Mutational analysis of an antibody Fv modelled against a bacterial DUF6915 protein

The target was a bacterial DUF6915 domain-containing protein, possibly a single domain of it, with the sequence: MAHPYHHAVSSARTFGGQPEEYLPIHNWFDQTKAHLPDVRHRALLHSSFGIFLCEQVFGATLTLATGRQVPVRLIGEQHVREDMGGEIPTVQDWLGDLPLRPWMTRGAARLSEEGT

The starting antibody Fv had the sequences: VH: EVQLQESGPSLVKPSQTLSLTCSVTGDSVTSQSWSWIRKFPGNKLEYMGYINTVGSTYYHPSLKSRISITRDTSKNQHYLQLSSVTTEDTATYYCANLYDGYWGEGTLVTVSA VL: DIVLTQSPATLSVTPGDSVSLSCRASQSIDMDLHWYQQKSHESPRLLIKYASSRESGIPSRFSGSGSGTDFTLSINSVETEDFGMYFCQQGFSRPKTFGGGTKLEIK

Folding the sequences together gives this model.
Amino acid sequence: MAHPYHHAVSSARTFGGQPEEYLPIHNWFDQTKAHLPDVRHRALLHSSFGIFLCEQVFGATLTLATGRQVPVRLIGEQHVREDMGGEIPTVQDWLGDLPLRPWMTRGAARLSEEGT
Amino acid sequence: EVQLQESGPSLVKPSQTLSLTCSVTGDSVTSQSWSWIRKFPGNKLEYMGYINTVGSTYYHPSLKSRISITRDTSKNQHYLQLSSVTTEDTATYYCANLYDGYWGEGTLVTVSA
Amino acid sequence: DIVLTQSPATLSVTPGDSVSLSCRASQSIDMDLHWYQQKSHESPRLLIKYASSRESGIPSRFSGSGSGTDFTLSINSVETEDFGMYFCQQGFSRPKTFGGGTKLEIK
């Protein structure tokens, strides 16, 4: 899906309120489009870790205009499930076949040596 | 729109591997996550595991040593293998996407000597 | 594993009665509780997602409520097609689990 409004409609249908109340969260998940040219941008935030970050940014609950509180985790999960076919990938799922490269270990080797 | 159909043998001997196929029509097997659920005699449902859209799997811890879920994108199918079966594995097996509520018709597998 | 306890195990009613089915979780699962119906010789059918959100095509006589640990499926004026098994299912924590079911049967 190319527009986060459909996720906002889904959230309003499931949890109440109006789609506009959910747009900031759904736009946040899709902001990564500016950083990758295709659907692979989802590797950045469409994961259980992305949902954790979403809670750090927006807090634990979204308070609707009616006063109803909706867990941000559930809104984030809905976004990712809708885009990823029903289950939430982990970061490890996305990294899958990404080989470990020597440049990835800079600083980590120094920390290991210092901790020894 | 999306349709799921389980297939495979209805009778399996103890210690053998139970192998089931789920054929997906109306969507690509890679566009959704697919789960296997089984219903025991007595109406107890057990979630067995899934394969997600990126191809990674999750398995119920009690089955982890015996279960494999895979897929074949060219055939638009996904598969359940359960090794070392006993009579306690007798159940109706369903493939499903729980989030969207798509379920196959189910297939009864009896494990009997 | 999160245990879902459904009660009663069997509910015998006459068509037209209104009923409530209970599902209790062994720990808080927020609103991550879903209800299924399974009639004889059919696959499970999703009725309610997230405690109270009725799925498209599900009659309005079905409603869900609750959060945390205590959840209720209500059927207002039971119809003959409603008899069968009802299961709750949690998606809060892996592994996903189902309740033991409530059989709704004709009195």
């Amino acid at each position: 899906m190319a527009h986060p409004y459909h996720h906002a409609v889904s959230s309003a249908r499931t949890f109440g309120g109006q789609p506009e109340e959910y747009l900031p969260i759904h736009n946040w998940f899709d902001q990564t489009k500016a950083h990758l040219p295709d659907v692979r941008h989802r590797a950045l935030l469409h994961s259980s870790f992305g949902i954790f970050l979403c809670e750090q940014v927006f807090g634990a609950t979204l308070t609707l205009a009616t006063g109803r509180q909706v867990p941000v985790r559930l809104i984030g999960e809905q976004h990712v499930r809708e885009d990823m076919g029903g289950e939430i990938p982990t970061v490890q799922d996305w990294l899958g076949d990404l080989p470990l490269r020597p440049w990835m270990t800079r600083g980590a080797a120094r920390l290991s040596e210092e901790g020894t | 729109e999306v349709q799921l159909q389980e297939s495979g043998p209805s009778l399996v001997k103890p210690s053998q591997t139970l192998s089931l196929t789920c054929s997906v029509t109306g969507d690509s097997v890679t566009s959704q996550s697919w789960s296997w659920i089984r219903k025991f005699p007595g109406n107890k449902l057990e979630y067995m595991g899934y394969i997600n859209t990126v191809g990674s799997t999750y398995y119920h811890p009690s089955l982890k040593s015996r279960i494999s879920i895979t897929r074949d994108t060219s055939k638009n199918q996904h598969y359940l293998q359960l090794s070392s079966v006993t009579t306690e594995d007798t159940a109706t097996y369903y493939c499903a996407n729980l989030y969207d509520g798509y379920w196959g018709e189910g297939t009864l597998v009896t494990v009997s000597a | 594993d999160i245990v879902l306890t459904q009660s009663p195990a069997t509910l015998s009613v006459t068509p037209g009665d209104s009923v409530s089915l209970s599902c209790r979780a062994s720990q808080s699962i927020d609103m991550d509780l879903h209800w299924y119906q399974q009639k004889s010789h059919e696959s499970p059918r999703l009725l309610i997602k997230y405690a109270s959100s009725r799925e498209s095509g599900i009659p309005s006589r079905f409603s869900g409520s609750g959060s945390g640990t205590d959840f209720t499926l209500s059927i207002n004026s039971v119809e003959t097609e409603d008899f069968g098994m009802y299961f709750c299912q949690q998606g809060f924590s892996r592994p996903k689990t189902f309740g033991g079911g409530t059989k709704l049967e004709i009195k």

Residues are numbered sequentially along each chain, without an antibody numbering scheme. All structures and binding changes described here came from computation, and none was measured experimentally.

The site comprised a helical surface and an adjoining loop. In the starting model, the heavy chain met the target loop from Gly85 to Glu87, together with the helical residues Arg81, Glu82, Met84 and Asp93. The light chain covered target Thr14, Phe15, Pro71 and Leu74 and formed salt bridges with Arg73 and Glu87. Each mutant was built on and compared with the working design, meaning the best obtained up to that point.

(1) Predicted binding under heavy-chain S31H+Y99W was essentially preserved. In CDR-H1, His31 only grazed target Gly85, as the serine had. In CDR-H3, Trp99 kept the contacts of the tyrosine with target Arg81, Glu82 and Gly86 and extended to Gln78, while light-chain Met31 lost contact with target Pro71. The larger ring appeared to fit, but the pair offered no net advantage and was not retained.

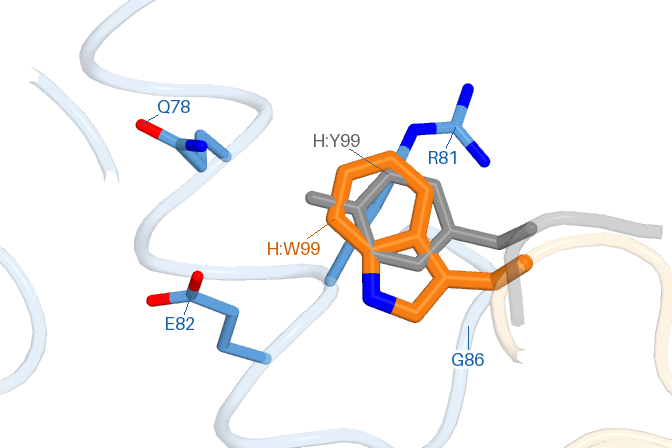
Heavy-chain Y99W beside target Gln78, Arg81, Glu82 and Gly86, with the old side chain in gray, the new one in orange and target residues in blue. Each close-up shows one of several predicted models, with close polar atoms joined by dashes; the text goes by what most predictions agree on, which may be fewer bonds.

(2) The light-chain F92Y mutant and the working design were predicted to bind about equally. Both rings lay against target Arg73 from CDR-L3, and the added hydroxyl found no hydrogen-bonding partner on the target. Phe92 was kept.

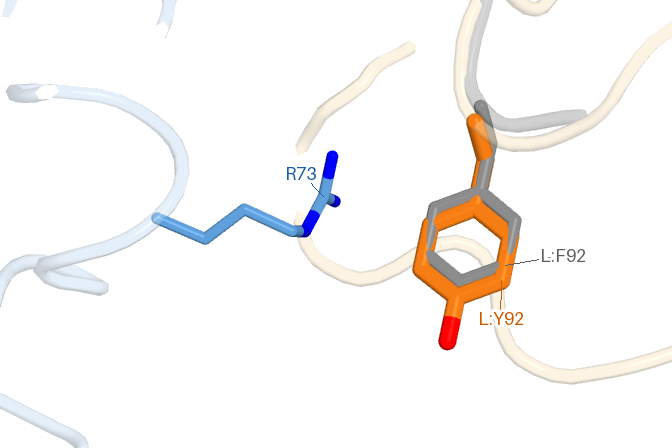
Light-chain F92Y beside target Arg73.

(3) With the working design as the baseline, heavy-chain D100Y raised predicted affinity. Asp100, in CDR-H3, had made no stable contact with the target, whereas Tyr100 rested against Gly85. A glycine leaves its backbone exposed for a ring to cover, and removing a negative charge in the vicinity of target Glu82 may also have helped. The gain came although heavy-chain Ser33 lost its side-chain hydrogen bond to Gly85 and light-chain Met31 lost contact with target Pro71. D100Y entered the working design.

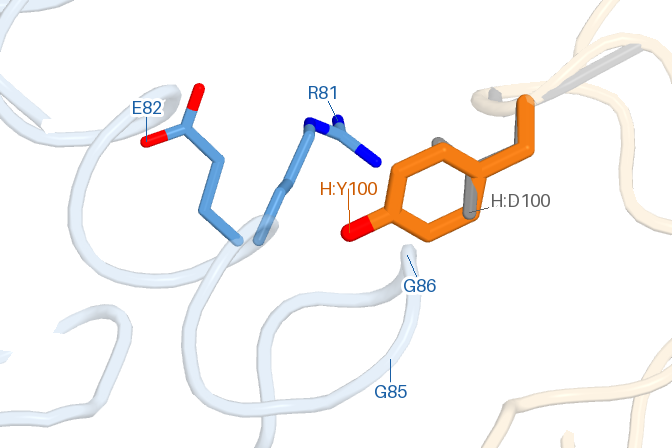
Heavy-chain D100Y with target Arg81, Glu82, Gly85 and Gly86.

(4) As a result of light-chain Y50K, predicted affinity decreased. Tyr50, in CDR-L2, had covered a largely nonpolar patch formed by target Thr14, Phe15 and Leu74, of which the lysine reached only Thr14. Light-chain Asp30 and Asp32 also lost contact with target Pro71 and Leu74, respectively. Heavy-chain Val54 gained contact with target Trp94, and heavy-chain Tyr100 a hydrogen bond to the Glu82 backbone, but these apparently did not compensate. The mutant was discarded.

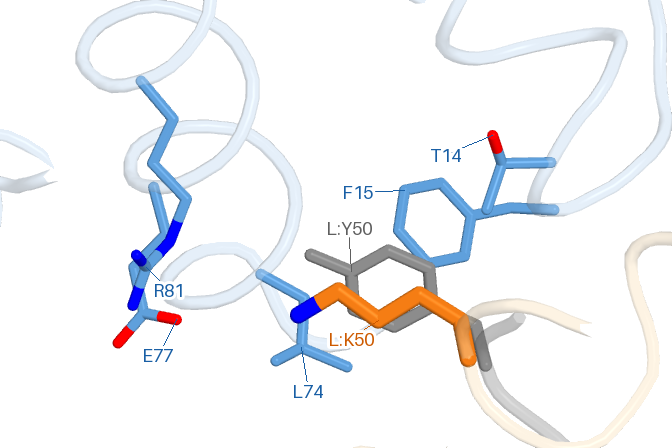
Light-chain Y50K with target Thr14, Phe15, Leu74, Glu77 and Arg81.

(5) Modelled binding under light-chain Y50E was impaired. Like the lysine, the glutamate touched only target Thr14, and the same neighbouring contacts with Pro71 and Leu74 disappeared. Since opposite charges gave similar results, the likely cause was loss of the aromatic surface over target Phe15 and Leu74. Tyr50 stayed in place.

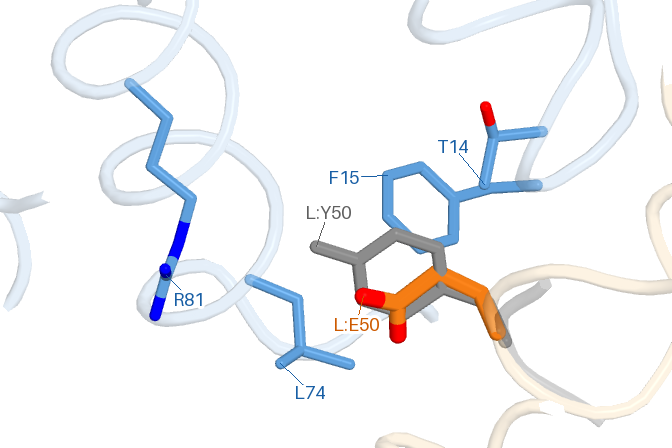
Light-chain Y50E with target Thr14, Phe15, Leu74 and Arg81.

(6) The heavy-chain Y99S mutant was predicted to bind far more weakly than the working design. Ser99 still touched target Gly86 and formed a hydrogen bond to its backbone, but no longer reached Arg81 or Glu82. Such long charged side chains offer a ring considerable packing surface, which one hydrogen bond seemingly could not replace. Together with the tolerance of tryptophan in mutant 1, this suggested a need for a large aromatic residue, and Tyr99 was kept.

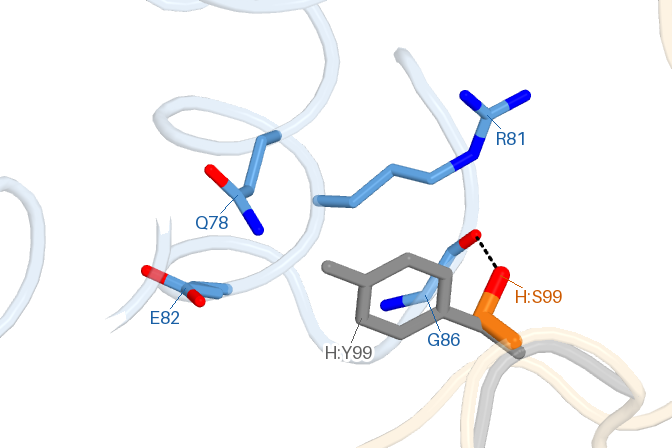
Heavy-chain Y99S with target Gln78, Arg81, Glu82 and Gly86.

(7) Relative to the working design, heavy-chain N52L+Y99W left predicted affinity near baseline. In CDR-H2, Leu52 exchanged the hydrogen bond of the asparagine to target Asp93 for packing against Glu87, Pro89 and Asp93. Trp99 gained target Gln78 but lost Glu82. Elsewhere, heavy-chain Tyr47 formed a hydrogen bond to target Glu87, and light-chain Asp30 lost contact with Pro71. Gains and losses may have cancelled, and neither mutation was carried forward.

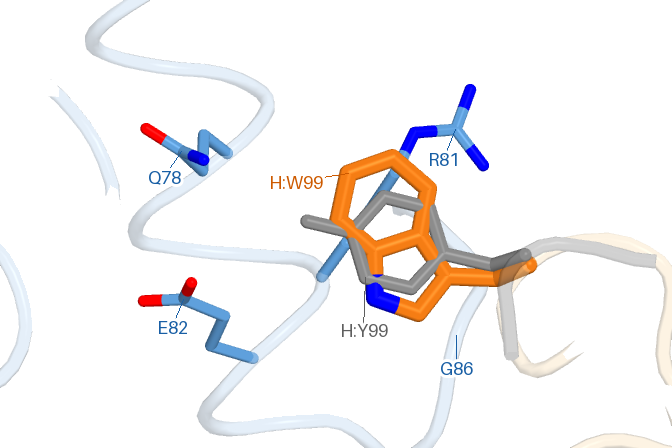
Heavy-chain Y99W with target Gln78, Arg81, Glu82 and Gly86.

(8) With heavy-chain S33Y, predicted affinity fell sharply. Ser33, in CDR-H1, had sat against target Glu87, with its backbone hydrogen-bonded to that of Gly85. The mutant could not be placed reliably on the target, so its contacts are unknown. A plausible inference is that the close approach of the two backbones left no room for a tyrosine. The serine was retained.

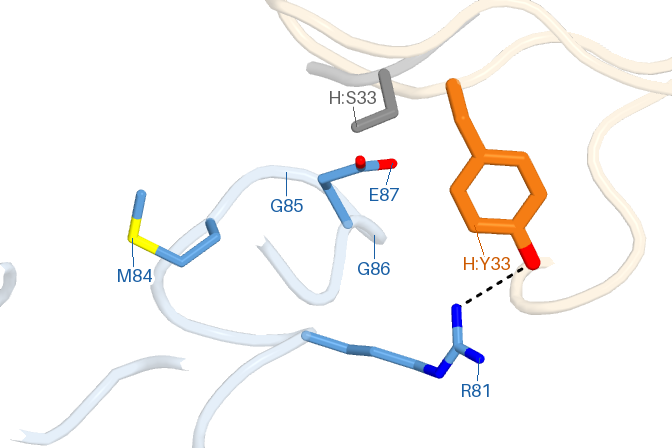
Heavy-chain S33Y with target Arg81, Met84, Gly85, Gly86 and Glu87.

(9) Computed binding under light-chain D32E+G91P was about the same as before. In this working design, Asp32 of CDR-L1 touched target Leu74 and lay near the like-charged Glu77. The longer Glu32 added a salt bridge with target Arg73 but remained near Glu77, while Pro91 in CDR-L3, like the glycine, only brushed Arg81. Heavy-chain Tyr99 lost contact with target Glu82, and light-chain Asp30 with Pro71, perhaps offsetting the salt bridge. The pair was set aside.

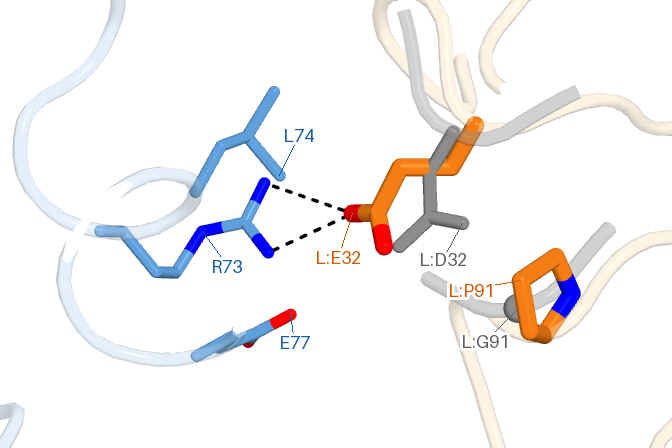
Light-chain D32E+G91P with target Arg73, Leu74 and Glu77.

(10) The heavy-chain V54L mutant was predicted to bind more tightly than the working design. Val54, in CDR-H2, had touched only target Asp93, whereas leucine also reached Met84, Pro89 and Trp94. Its extra length probably allowed it to bury this hydrophobic cluster, outweighing the lost contacts of heavy-chain Tyr99 with target Glu82 and light-chain Asp30 with Pro71. V54L was carried forward alongside D100Y.

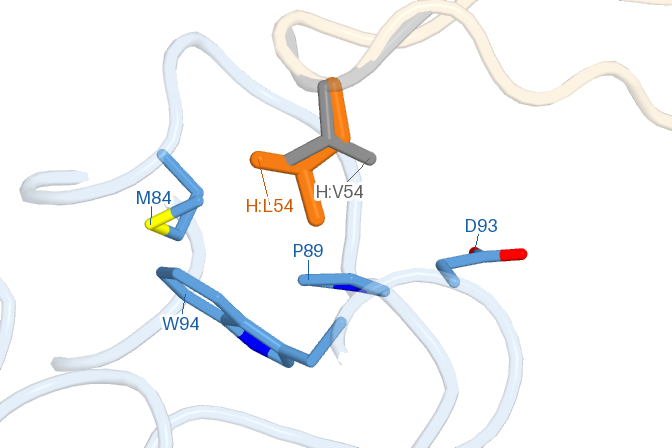
Heavy-chain V54L with target Met84, Pro89, Asp93 and Trp94.

(11) Against the updated working design, heavy-chain N52H lowered predicted affinity. His52 gave up the hydrogen bond to target Asp93, instead contacting Met84, Glu87 and Pro89 and bonding to the Glu87 backbone. Heavy-chain Tyr99 also regained target Glu82. These contacts did not readily explain the decline, since mutant 7 had lost the same Asp93 bond without net cost, albeit alongside Y99W. Leucine had at least stayed in touch with Asp93, and the rigid imidazole may have fitted less well. Asn52 was kept.

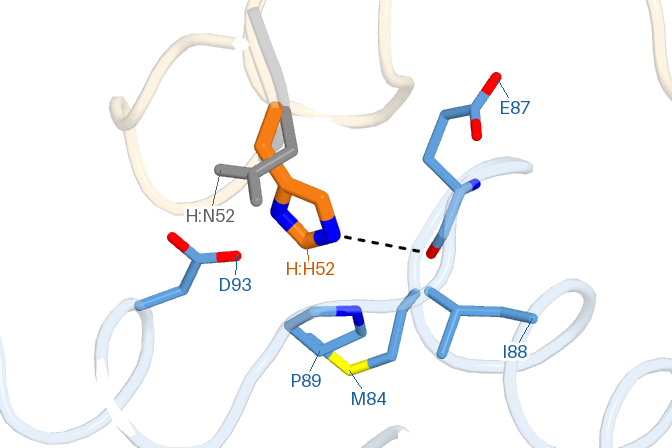
Heavy-chain N52H with target Met84, Glu87, Ile88, Pro89 and Asp93.

(12) As a result of heavy-chain Q32L+light-chain G91D, predicted affinity increased. In CDR-H1, Leu32 settled against target Gly85, which the glutamine had only skimmed. In CDR-L3, Asp91 formed a salt bridge with target Arg81 where glycine had made no lasting contact, and may have eased the repulsion between that arginine and light-chain Lys96. Heavy-chain Thr53 gained packing with target Met84, while heavy-chain Tyr100 lost its contact with Gly85. Neither mutation was tested alone, so the credit could not be divided, and both joined the working design.

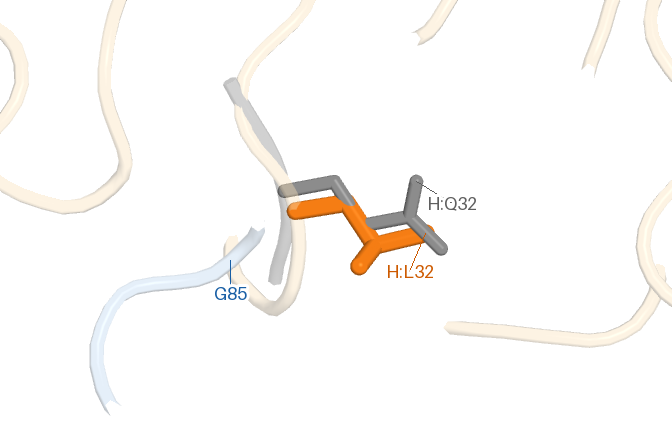
Heavy-chain Q32L beside target Gly85.

(13) Predicted binding under light-chain F92Y, now in the new background, was again preserved. Tyrosine lay against target Arg73 just as phenylalanine did, which suggested that the hydroxyl added little to the shared ring. The working design was unchanged.

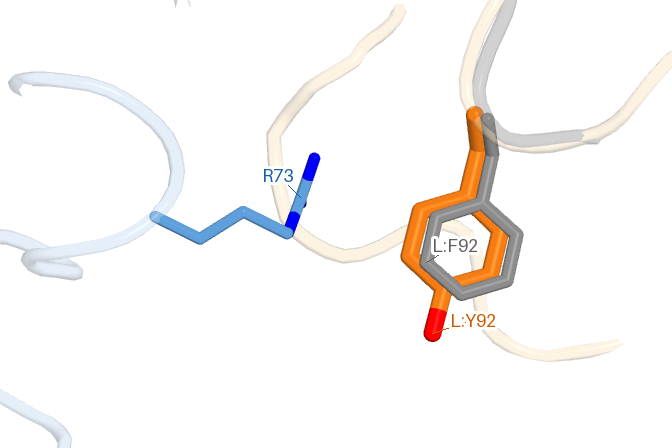
Light-chain F92Y against target Arg73.

(14) The light-chain D32Q mutant and the working design were expected to bind similarly. Asp32 had here formed a salt bridge with target Arg73 at the price of proximity to Glu77. The neutral Gln32 hydrogen-bonded to both and touched Leu74, while light-chain Met31 and Tyr50 lost contact with target Pro71 and Leu74, respectively. Giving up both an attraction and a repulsion may have been an even exchange, and Asp32 was retained.

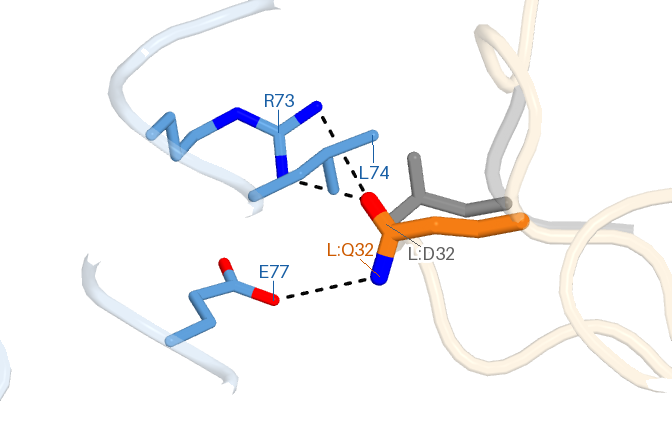
Light-chain D32Q with target Arg73, Leu74 and Glu77.

(15) Compared with the working design, heavy-chain L32F+light-chain K96S greatly lowered predicted affinity. Leu32 had rested on target Gly85, and Lys96, in CDR-L3, had formed a salt bridge with Glu87 despite lying near Arg81. No dependable model of the mutant complex emerged. Crowding by the phenylalanine, loss of the salt bridge or both could have been responsible, and neither mutation was adopted.

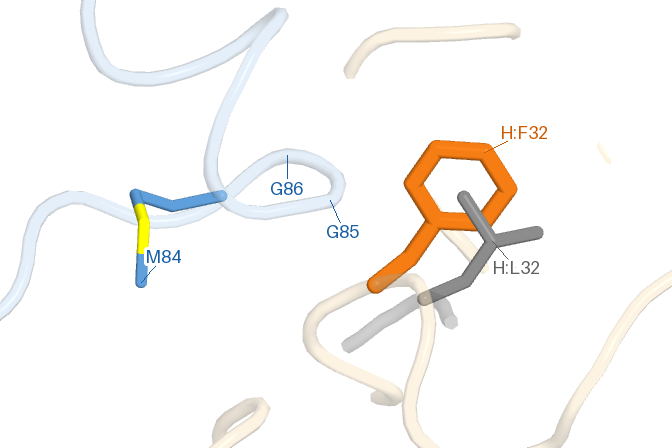
Heavy-chain L32F, laid onto the pose of the earlier design, with target Met84, Gly85 and Gly86.

The best design overall was mutant 12, which carried heavy-chain Q32L+V54L+D100Y and light-chain G91D. It was predicted to bind far better than the starting Fv, with a well-defined modelled interface. Its sequences were: VH: EVQLQESGPSLVKPSQTLSLTCSVTGDSVTSLSWSWIRKFPGNKLEYMGYINTLGSTYYHPSLKSRISITRDTSKNQHYLQLSSVTTEDTATYYCANLYYGYWGEGTLVTVSA VL: DIVLTQSPATLSVTPGDSVSLSCRASQSIDMDLHWYQQKSHESPRLLIKYASSRESGIPSRFSGSGSGTDFTLSINSVETEDFGMYFCQQDFSRPKTFGGGTKLEIK

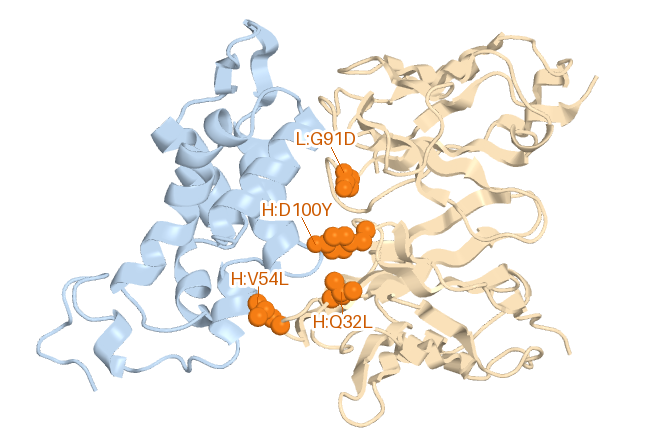
The final complex, with the target in pale blue, the binder in pale orange and side chains that differ from the start as orange spheres.

Taken together, the predictions favoured a binder that fitted closely around the target loop at Gly85 and covered the surfaces on either side. In the heavy chain, this meant a small residue at 33, a large aromatic at 99 against target Arg81, and leucine at 54 against Met84, Pro89 and Trp94, with Asn52 and Ser56 hydrogen-bonded to Asp93. Tyrosine was preferred to aspartate at heavy-chain 100, although it made no steady target contact in the final model. Heavy-chain Leu32 on Gly85 and light-chain Asp91 opposite Arg81 were favoured as a pair. In the light chain, Tyr50 was preferred over target Phe15 and Leu74, whereas the changes tried at 32 and 92, near Arg73, made little difference. The predictions argued against tyrosine at heavy-chain 33, histidine at 52, serine at 99, either charge at light-chain 50, and the combination of heavy-chain Phe32 with removal of the light-chain Lys96 salt bridge to Glu87.